User: The target is 2'-deoxynucleoside 5'-phosphate N-hydrolase 1: MKMIYMNIYIAHSTEFDYKKELYDLIRQSGFNLEHKFILPHENSDEKFSSKEFFKNGCDLVIAEISYASTGMGIELGWANMFDIPIVCIYKKGSVLSRSLEEVCGEMIEYDNDIENVINKLLVNF

The starting nanobody is: QVQLQESGGGLVQAGGSLRLSCAASGNLSNSLFTGWYRQAPGKEREFVASIFSQGRTEYADSVKGRFTISRDNAKNTVYLQMNSLKPEDTAVYYCAVVQLVNSRYAFFVRYWGQGTQVTVSS

Computed backbone of the complex, before any changes:
Amino acid sequence: MKMIYMNIYIAHSTEFDYKKELYDLIRQSGFNLEHKFILPHENSDEKFSSKEFFKNGCDLVIAEISYASTGMGIELGWANMFDIPIVCIYKKGSVLSRSLEEVCGEMIEYDNDIENVINKLLVNF
Amino acid sequence: QVQLQESGGGLVQAGGSLRLSCAASGNLSNSLFTGWYRQAPGKEREFVASIFSQGRTEYADSVKGRFTISRDNAKNTVYLQMNSLKPEDTAVYYCAVVQLVNSRYAFFVRYWGQGTQVTVSS
């Protein structure tokens, strides 16, 4: 689908190299010009208020859930309660909290190519 | 499953107004947006306007400032107010809902209504 611009929040644990594996990938992709991506730890000097953003402007959450995170879990609970659609992606072999099934509108396993799964998600808009 | 029914189309003179309605029924959980699209004879279906789950809206450049999308959550109905209509707005107008799908076959599903004809005479 063409011409649909979304405000997309990227939820994730800090227990992996998310700047390289998520942020750089997104910022260097063609999708960076087609959507507004909110990368909550991109500016280390700022505390991002995800709860307030979820109240007022978030269209979609994409959550990398391979690694446990209390902070991410709280954020996904908020997004779910505000009826924001949540797509959860995870590495093959990850041990996932079962409570995530209640907040993820979709759960997508990926092997080695996170770019491929994000591309498939965003091309369908 | 989601069912969509458009209404409000018709014949109108250039400069006139129409309001389209899209009534939705069924399971609307995990909807990303409801949108209006249009298809003129011999042309591809094109985006017109969308409203997201949180109420944010987007418009095609060709209709911005003239068309307004809105939603009545109590009635599960999305509206398209079309003002300052031009002959170029003549088309079948479709509403669509895009939802997340918990399925191994697809990430998203799009449901379409049957369409409503809008004809703008010069």

Where do they meet?

Expert: The site spans the target's N-terminal stretch, loops around Asp59 and Pro85, strand residues including Val87 and Glu106, and its C-terminal end. Numbering is sequential along each chain, with no antibody scheme. All structures and outcomes here are predictions, with no measured affinity behind them. Each trial makes swaps in the binder and is compared with the reference, the best design so far.

User: What does Phe107→Asn in CDR3 do?

Expert: Phe107 rests against target Glu106, Ile108, Lys120 and Leu121. The swap is predicted to be neutral, so the reference stays. Asn keeps only Leu121, while binder Val98 picks up target Phe125, which may compensate.

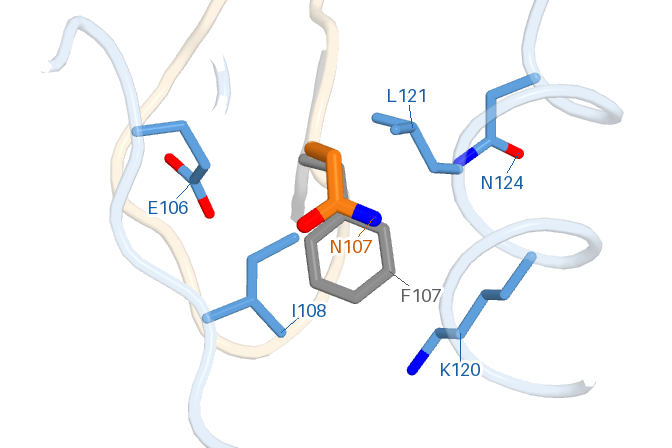
Phe107→Asn near target Glu106, Ile108, Lys120 and Leu121, with the old side chain gray, the new one orange and target residues blue. Only one of the repeated predictions is pictured each time, with dashes for its possible hydrogen bonds; the discussion ignores those that don't recur across predictions.

User: And Ser53→Tyr in CDR2?

Expert: Ser53 grazes target Asp83, Ile84 and Pro85. The variant is inferior by the score. Tyr leans on Asp83, but binder Leu100 loses target Pro85 and binder Arg110 loses its hydrogen bond to target Asn124's backbone. The bulky ring may shift the binder.

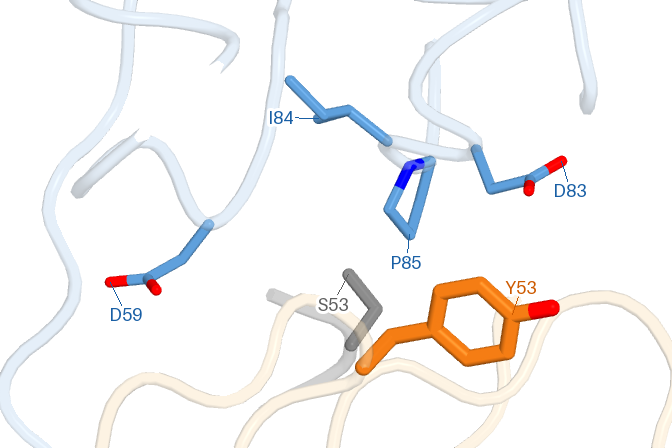
Ser53→Tyr near target Asp83, Ile84 and Pro85.

User: What about Phe52→Tyr next door?

Expert: Phe52 lies against target Ile4, Met6 and Asp59. Adding the hydroxyl is computed to be unfavorable. Those contacts persist, but the same Arg110 bond goes, as does binder Leu100's contact with target Gly105. A polar tip may suit this partly greasy spot poorly.

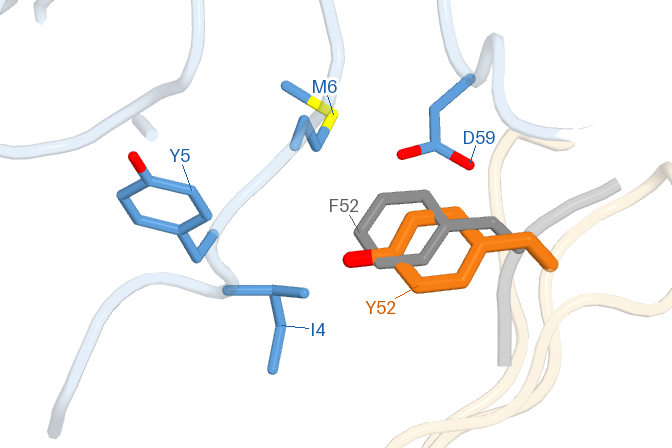
Phe52→Tyr near target Ile4, Met6 and Asp59.

User: How does Ser53→Asp fare?

Expert: It replaces the serine skimming target Asp83, Ile84 and Pro85, and is predicted to be strongly deleterious. No reliable binding pose emerges. Repulsion from Asp83 is a plausible cause.

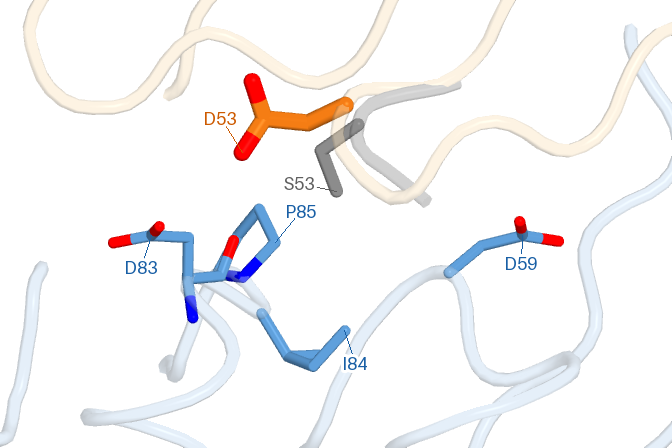
Ser53→Asp near target Asp59, Asp83 and Pro85.

User: Suppose Leu32→Lys comes with Val101→Leu?

Expert: Leu32 in CDR1 contacts target Pro85 and Phe125, while Val101 in CDR3 brushes target Gly105 and Glu106. The pair is far inferior by the score, and its placement is uncertain. Burying lysine's charge among nonpolar residues could be costly, but neither swap is isolated.

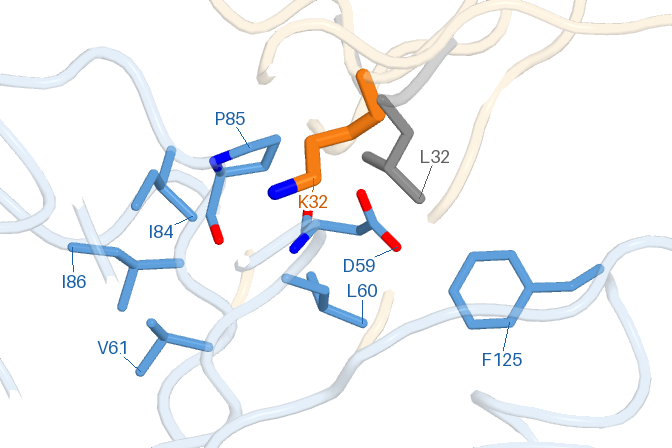
Leu32→Lys laid onto the earlier design's pose, near target Leu60, Pro85 and Phe125.

User: What happens with Glu58→Gln in CDR2?

Expert: Glu58 hardly reaches target Tyr5. This swap is computed to be favorable and becomes the reference. Gln settles against target Ile4 and Tyr5 and hydrogen-bonds to Tyr5's backbone. Its amide can donate a hydrogen bond, which a carboxylate cannot, and that probably helps.

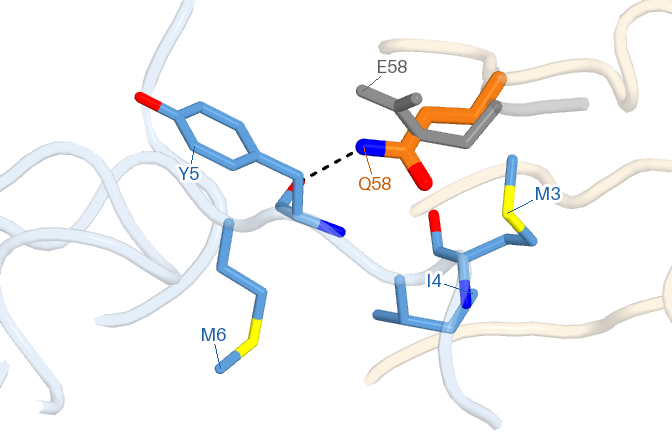
Glu58→Gln near target Ile4 and Tyr5.

User: And Phe33→Trp with Gln58→Asn?

Expert: Phe33 in CDR1 touches target Ile4, and Gln58 holds Ile4 and Tyr5. Together the swaps are predicted to be deleterious. Trp keeps Ile4, but Asn has no stable contact, and binder Phe47 loses target Met3 and Ile4. Asn may be too short, though Trp could share the blame.

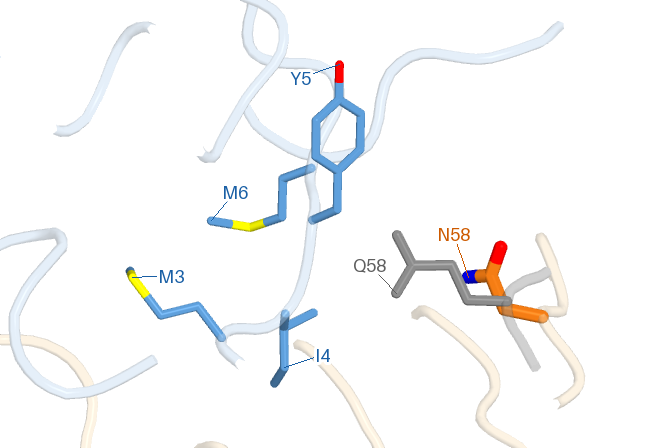
Gln58→Asn near target Met3, Ile4 and Tyr5.

User: What does Ser53→Asp do with Gln58 in place?

Expert: In this reference, Ser53 hydrogen-bonds to target Asp83's backbone. The variant is inferior by the score. Asp loses that bond and only grazes Asp83, again consistent with like charges repelling.

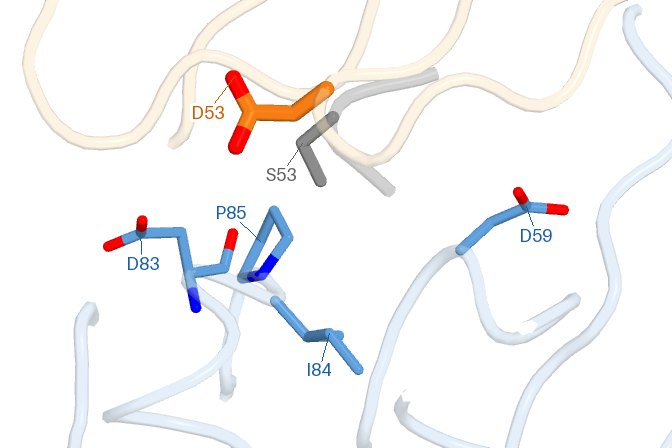
Ser53→Asp near target Asp83, Ile84 and Pro85.

User: How about Arg56→Leu in CDR2?

Expert: Arg56 forms a salt bridge with target Asp59 and a hydrogen bond to target Tyr5's backbone. Replacing it is computed to be highly unfavorable, leaving no trustworthy pose. Leucine can make neither interaction, which suggests they help anchor the loop.

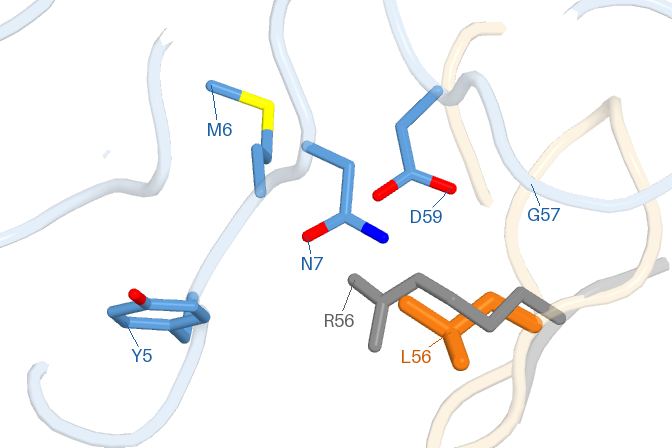
Arg56→Leu laid onto the earlier design's pose, near target Tyr5 and Asp59.

User: What if Phe52→Tyr is paired with Leu100→Ile?

Expert: Phe52 meets target Ile4, Met6 and Asp59, and Leu100 in CDR3 meets target Pro85 and Val87. The combination is predicted to be strongly deleterious. Tyr keeps those contacts, while Ile trades Pro85 for target Glu106, and binder Asn30 gains hydrogen bonds to target Gly105 and Glu106. Tyr52's earlier result makes it a suspect, but the contacts don't explain so large a drop.

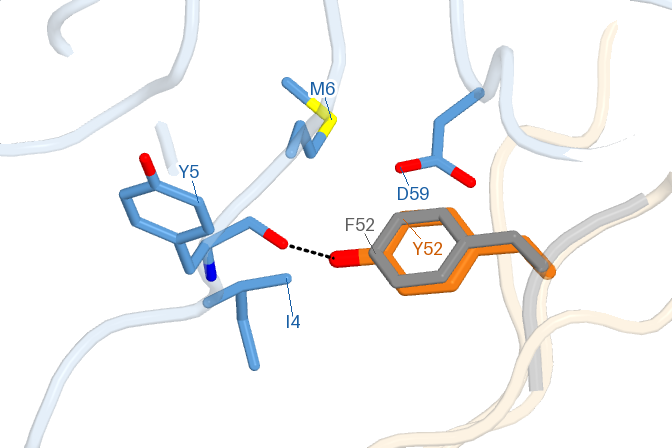
Phe52→Tyr near target Ile4, Tyr5, Met6 and Asp59.

User: And Leu100→Met alone?

Expert: Leu100 sits on target Pro85 and Val87. The variant is about level by the score and is not kept. Met retains both and adds target Gly105, apparently serving as a similar hydrophobic filler.

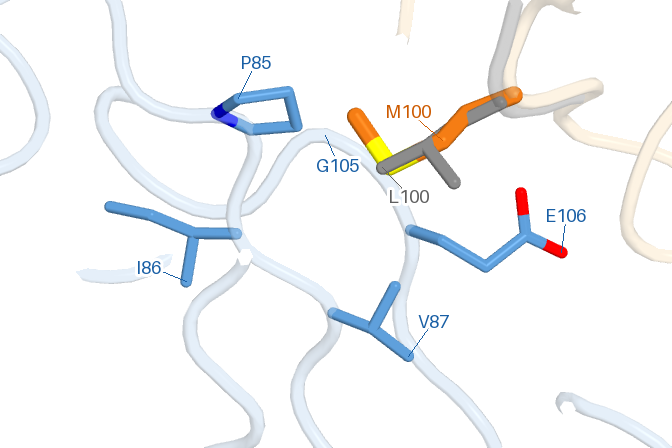
Leu100→Met near target Pro85, Val87 and Gly105.

User: What about Leu32→Met together with Leu100→Met?

Expert: Leu32 now nestles among target Met6, Leu60, Pro85 and Phe125, with Leu100 on Pro85 and Val87. This pair is computed to be unfavorable. Met100 again adds target Gly105, while Met32 loses Met6. Since Met100 alone changes little, Met32 is the likelier cause, perhaps fitting less snugly than branched leucine.

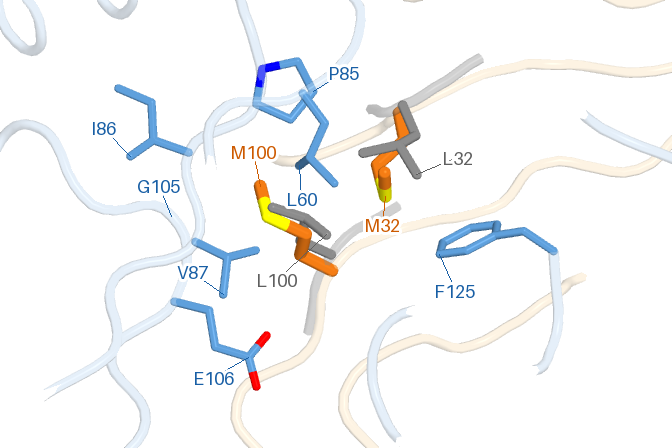
Leu32→Met and Leu100→Met near target Leu60, Pro85, Val87 and Phe125.

User: What does Ser31→Tyr in CDR1 do?

Expert: Ser31 only skims target Pro85. The swap is predicted to be neutral and is left behind. Contacts shuffle elsewhere, but Tyr is just as peripheral, so its ring probably has little to engage.

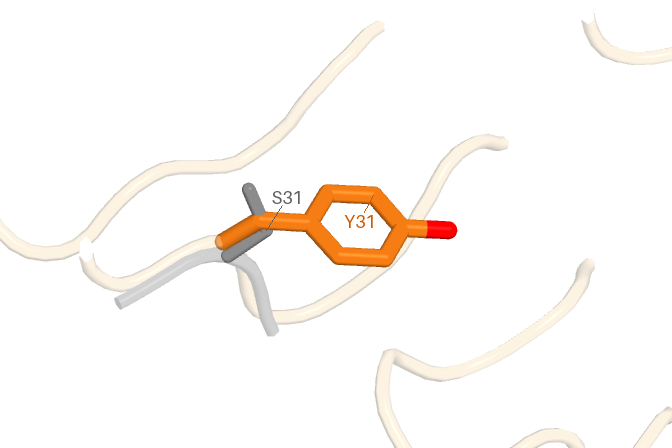
Ser31→Tyr, with no target residue close enough to be drawn.

User: And Asn102→Arg in CDR3?

Expert: Asn102 makes glancing contact with target Glu106 and Met107. The variant is far superior by the score and becomes the reference. Arg lies against Glu106 and forms a salt bridge with it, while binder Leu100 replaces Phe107 against that glutamate. Arginine's reach and positive charge likely account for the gain.

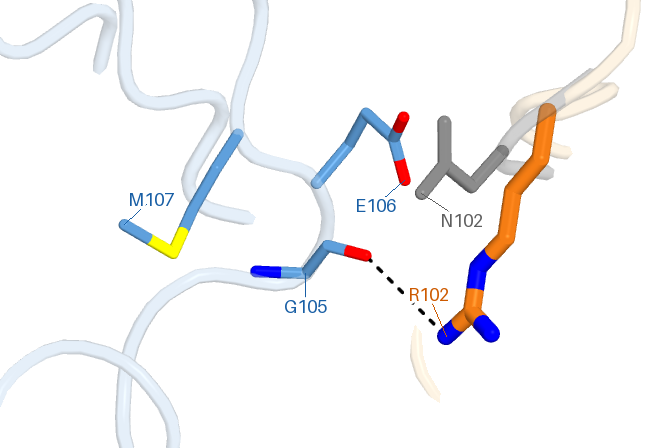
Asn102→Arg near target Gly105, Glu106 and Met107.

User: How do Gln54→Gly and Leu100→Trp fare together?

Expert: Binder Gln54 in CDR2 hydrogen-bonds to target Phe54's backbone and touches target Lys55 and Ile84. Leu100 contacts target Val87 and Glu106. The pair is predicted to be beneficial and is carried forward. Gly gives up that bond and hardly touches the target, while binder Ser53 gains target Pro85. Trp keeps both leucine contacts, adds target Ile108 and Leu121, and hydrogen-bonds to Glu106. The indole may fill this patch better, or glycine may let CDR2 settle; the trial cannot separate them.

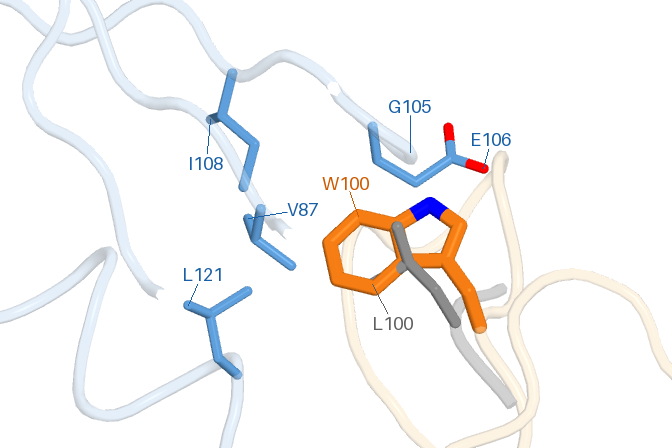
Leu100→Trp near target Val87, Glu106, Ile108 and Leu121.

User: What about Ser50→Ile in CDR2?

Expert: Ser50 lightly brushes target Ile4. The score is essentially unchanged, so the reference stands. Ile packs against Ile4, but a backbone hydrogen bond between binder Phe107 and target Leu121 disappears, possibly cancelling the gain.

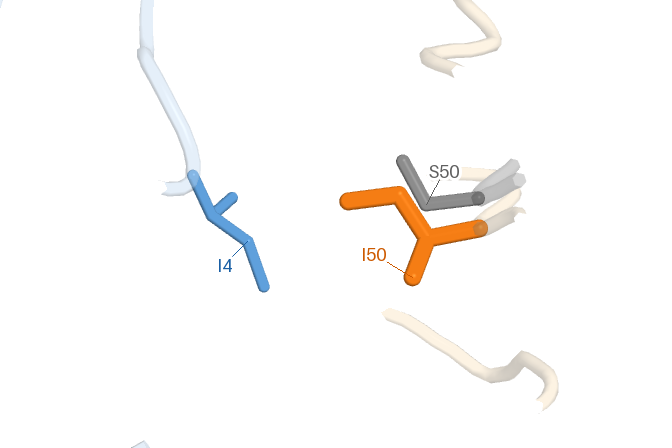
Ser50→Ile beside target Ile4.

User: And Arg56→His?

Expert: Arg56 bridges to target Asp59, touches target Gly57 and bonds to target Tyr5's backbone. The swap is computed to be unfavorable. His hydrogen-bonds to Asp59 but loses the salt bridge, Gly57 and Tyr5. Shorter and mostly uncharged, it seems only a partial substitute.

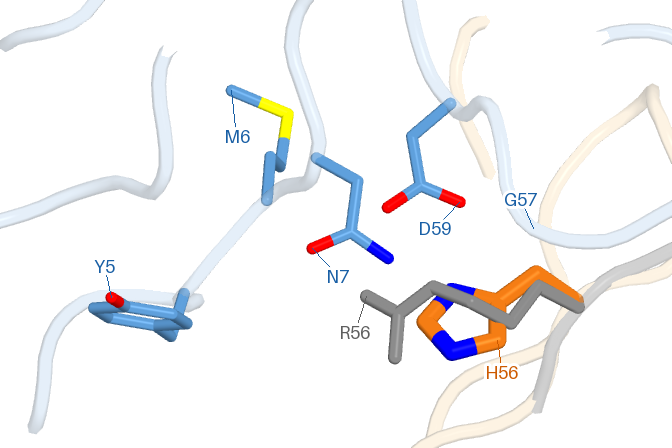
Arg56→His near target Tyr5, Gly57 and Asp59.

User: What does Tyr105→Asp in CDR3 do?

Expert: Tyr105 leans on target Ile108. The change is predicted to be neutral and is not adopted. Asp still touches Ile108, though the backbone bond between binder Phe107 and target Leu121 is lost. The ring appears dispensable.

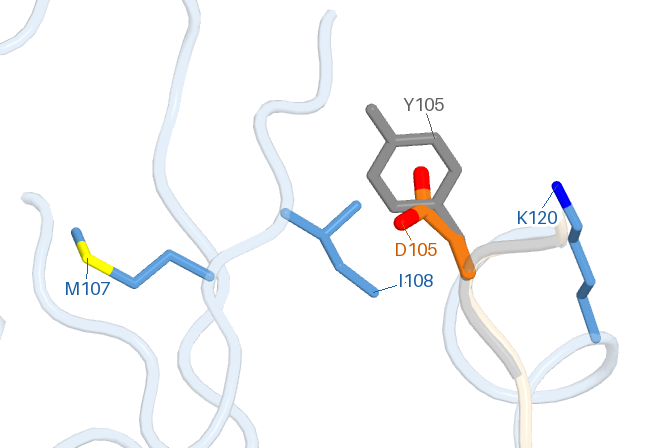
Tyr105→Asp near target Met107, Ile108 and Lys120.

User: Which design is best overall?

Expert: The one carrying Gln54→Gly, Glu58→Gln, Leu100→Trp and Asn102→Arg. It is far superior to the start by the score, and its predicted interface is confident.

Its sequence is: QVQLQESGGGLVQAGGSLRLSCAASGNLSNSLFTGWYRQAPGKEREFVASIFSGGRTQYADSVKGRFTISRDNAKNTVYLQMNSLKPEDTAVYYCAVVQWVRSRYAFFVRYWGQGTQVTVSS

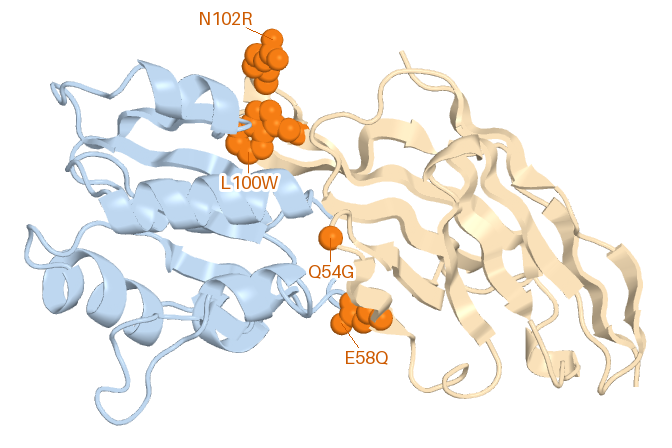
The final complex, with the target pale blue, the binder pale orange and side chains that differ from the start as orange spheres.

User: So what does this target want from a binder?

Expert: The predictions favor long, positively charged side chains facing its acids: binder Arg56 at target Asp59 and binder Arg102 at target Glu106. They also favor glutamine at binder position 58, reaching target Tyr5's backbone.

For packing, they favor binder Leu32 against target Met6, Leu60 and Phe125, and binder Phe52 against target Ile4 and Met6. Binder Trp100 covers target Val87, Ile108 and Leu121, although its predicted benefit is seen only alongside Gly54.

In the binder, they argue against aspartate or tyrosine in place of Ser53, a hydroxyl on Phe52, leucine or histidine for Arg56 and, less certainly, replacing Leu32. Positions 31, 50, 105 and 107 tolerate the swaps tried, with no clear predicted gain.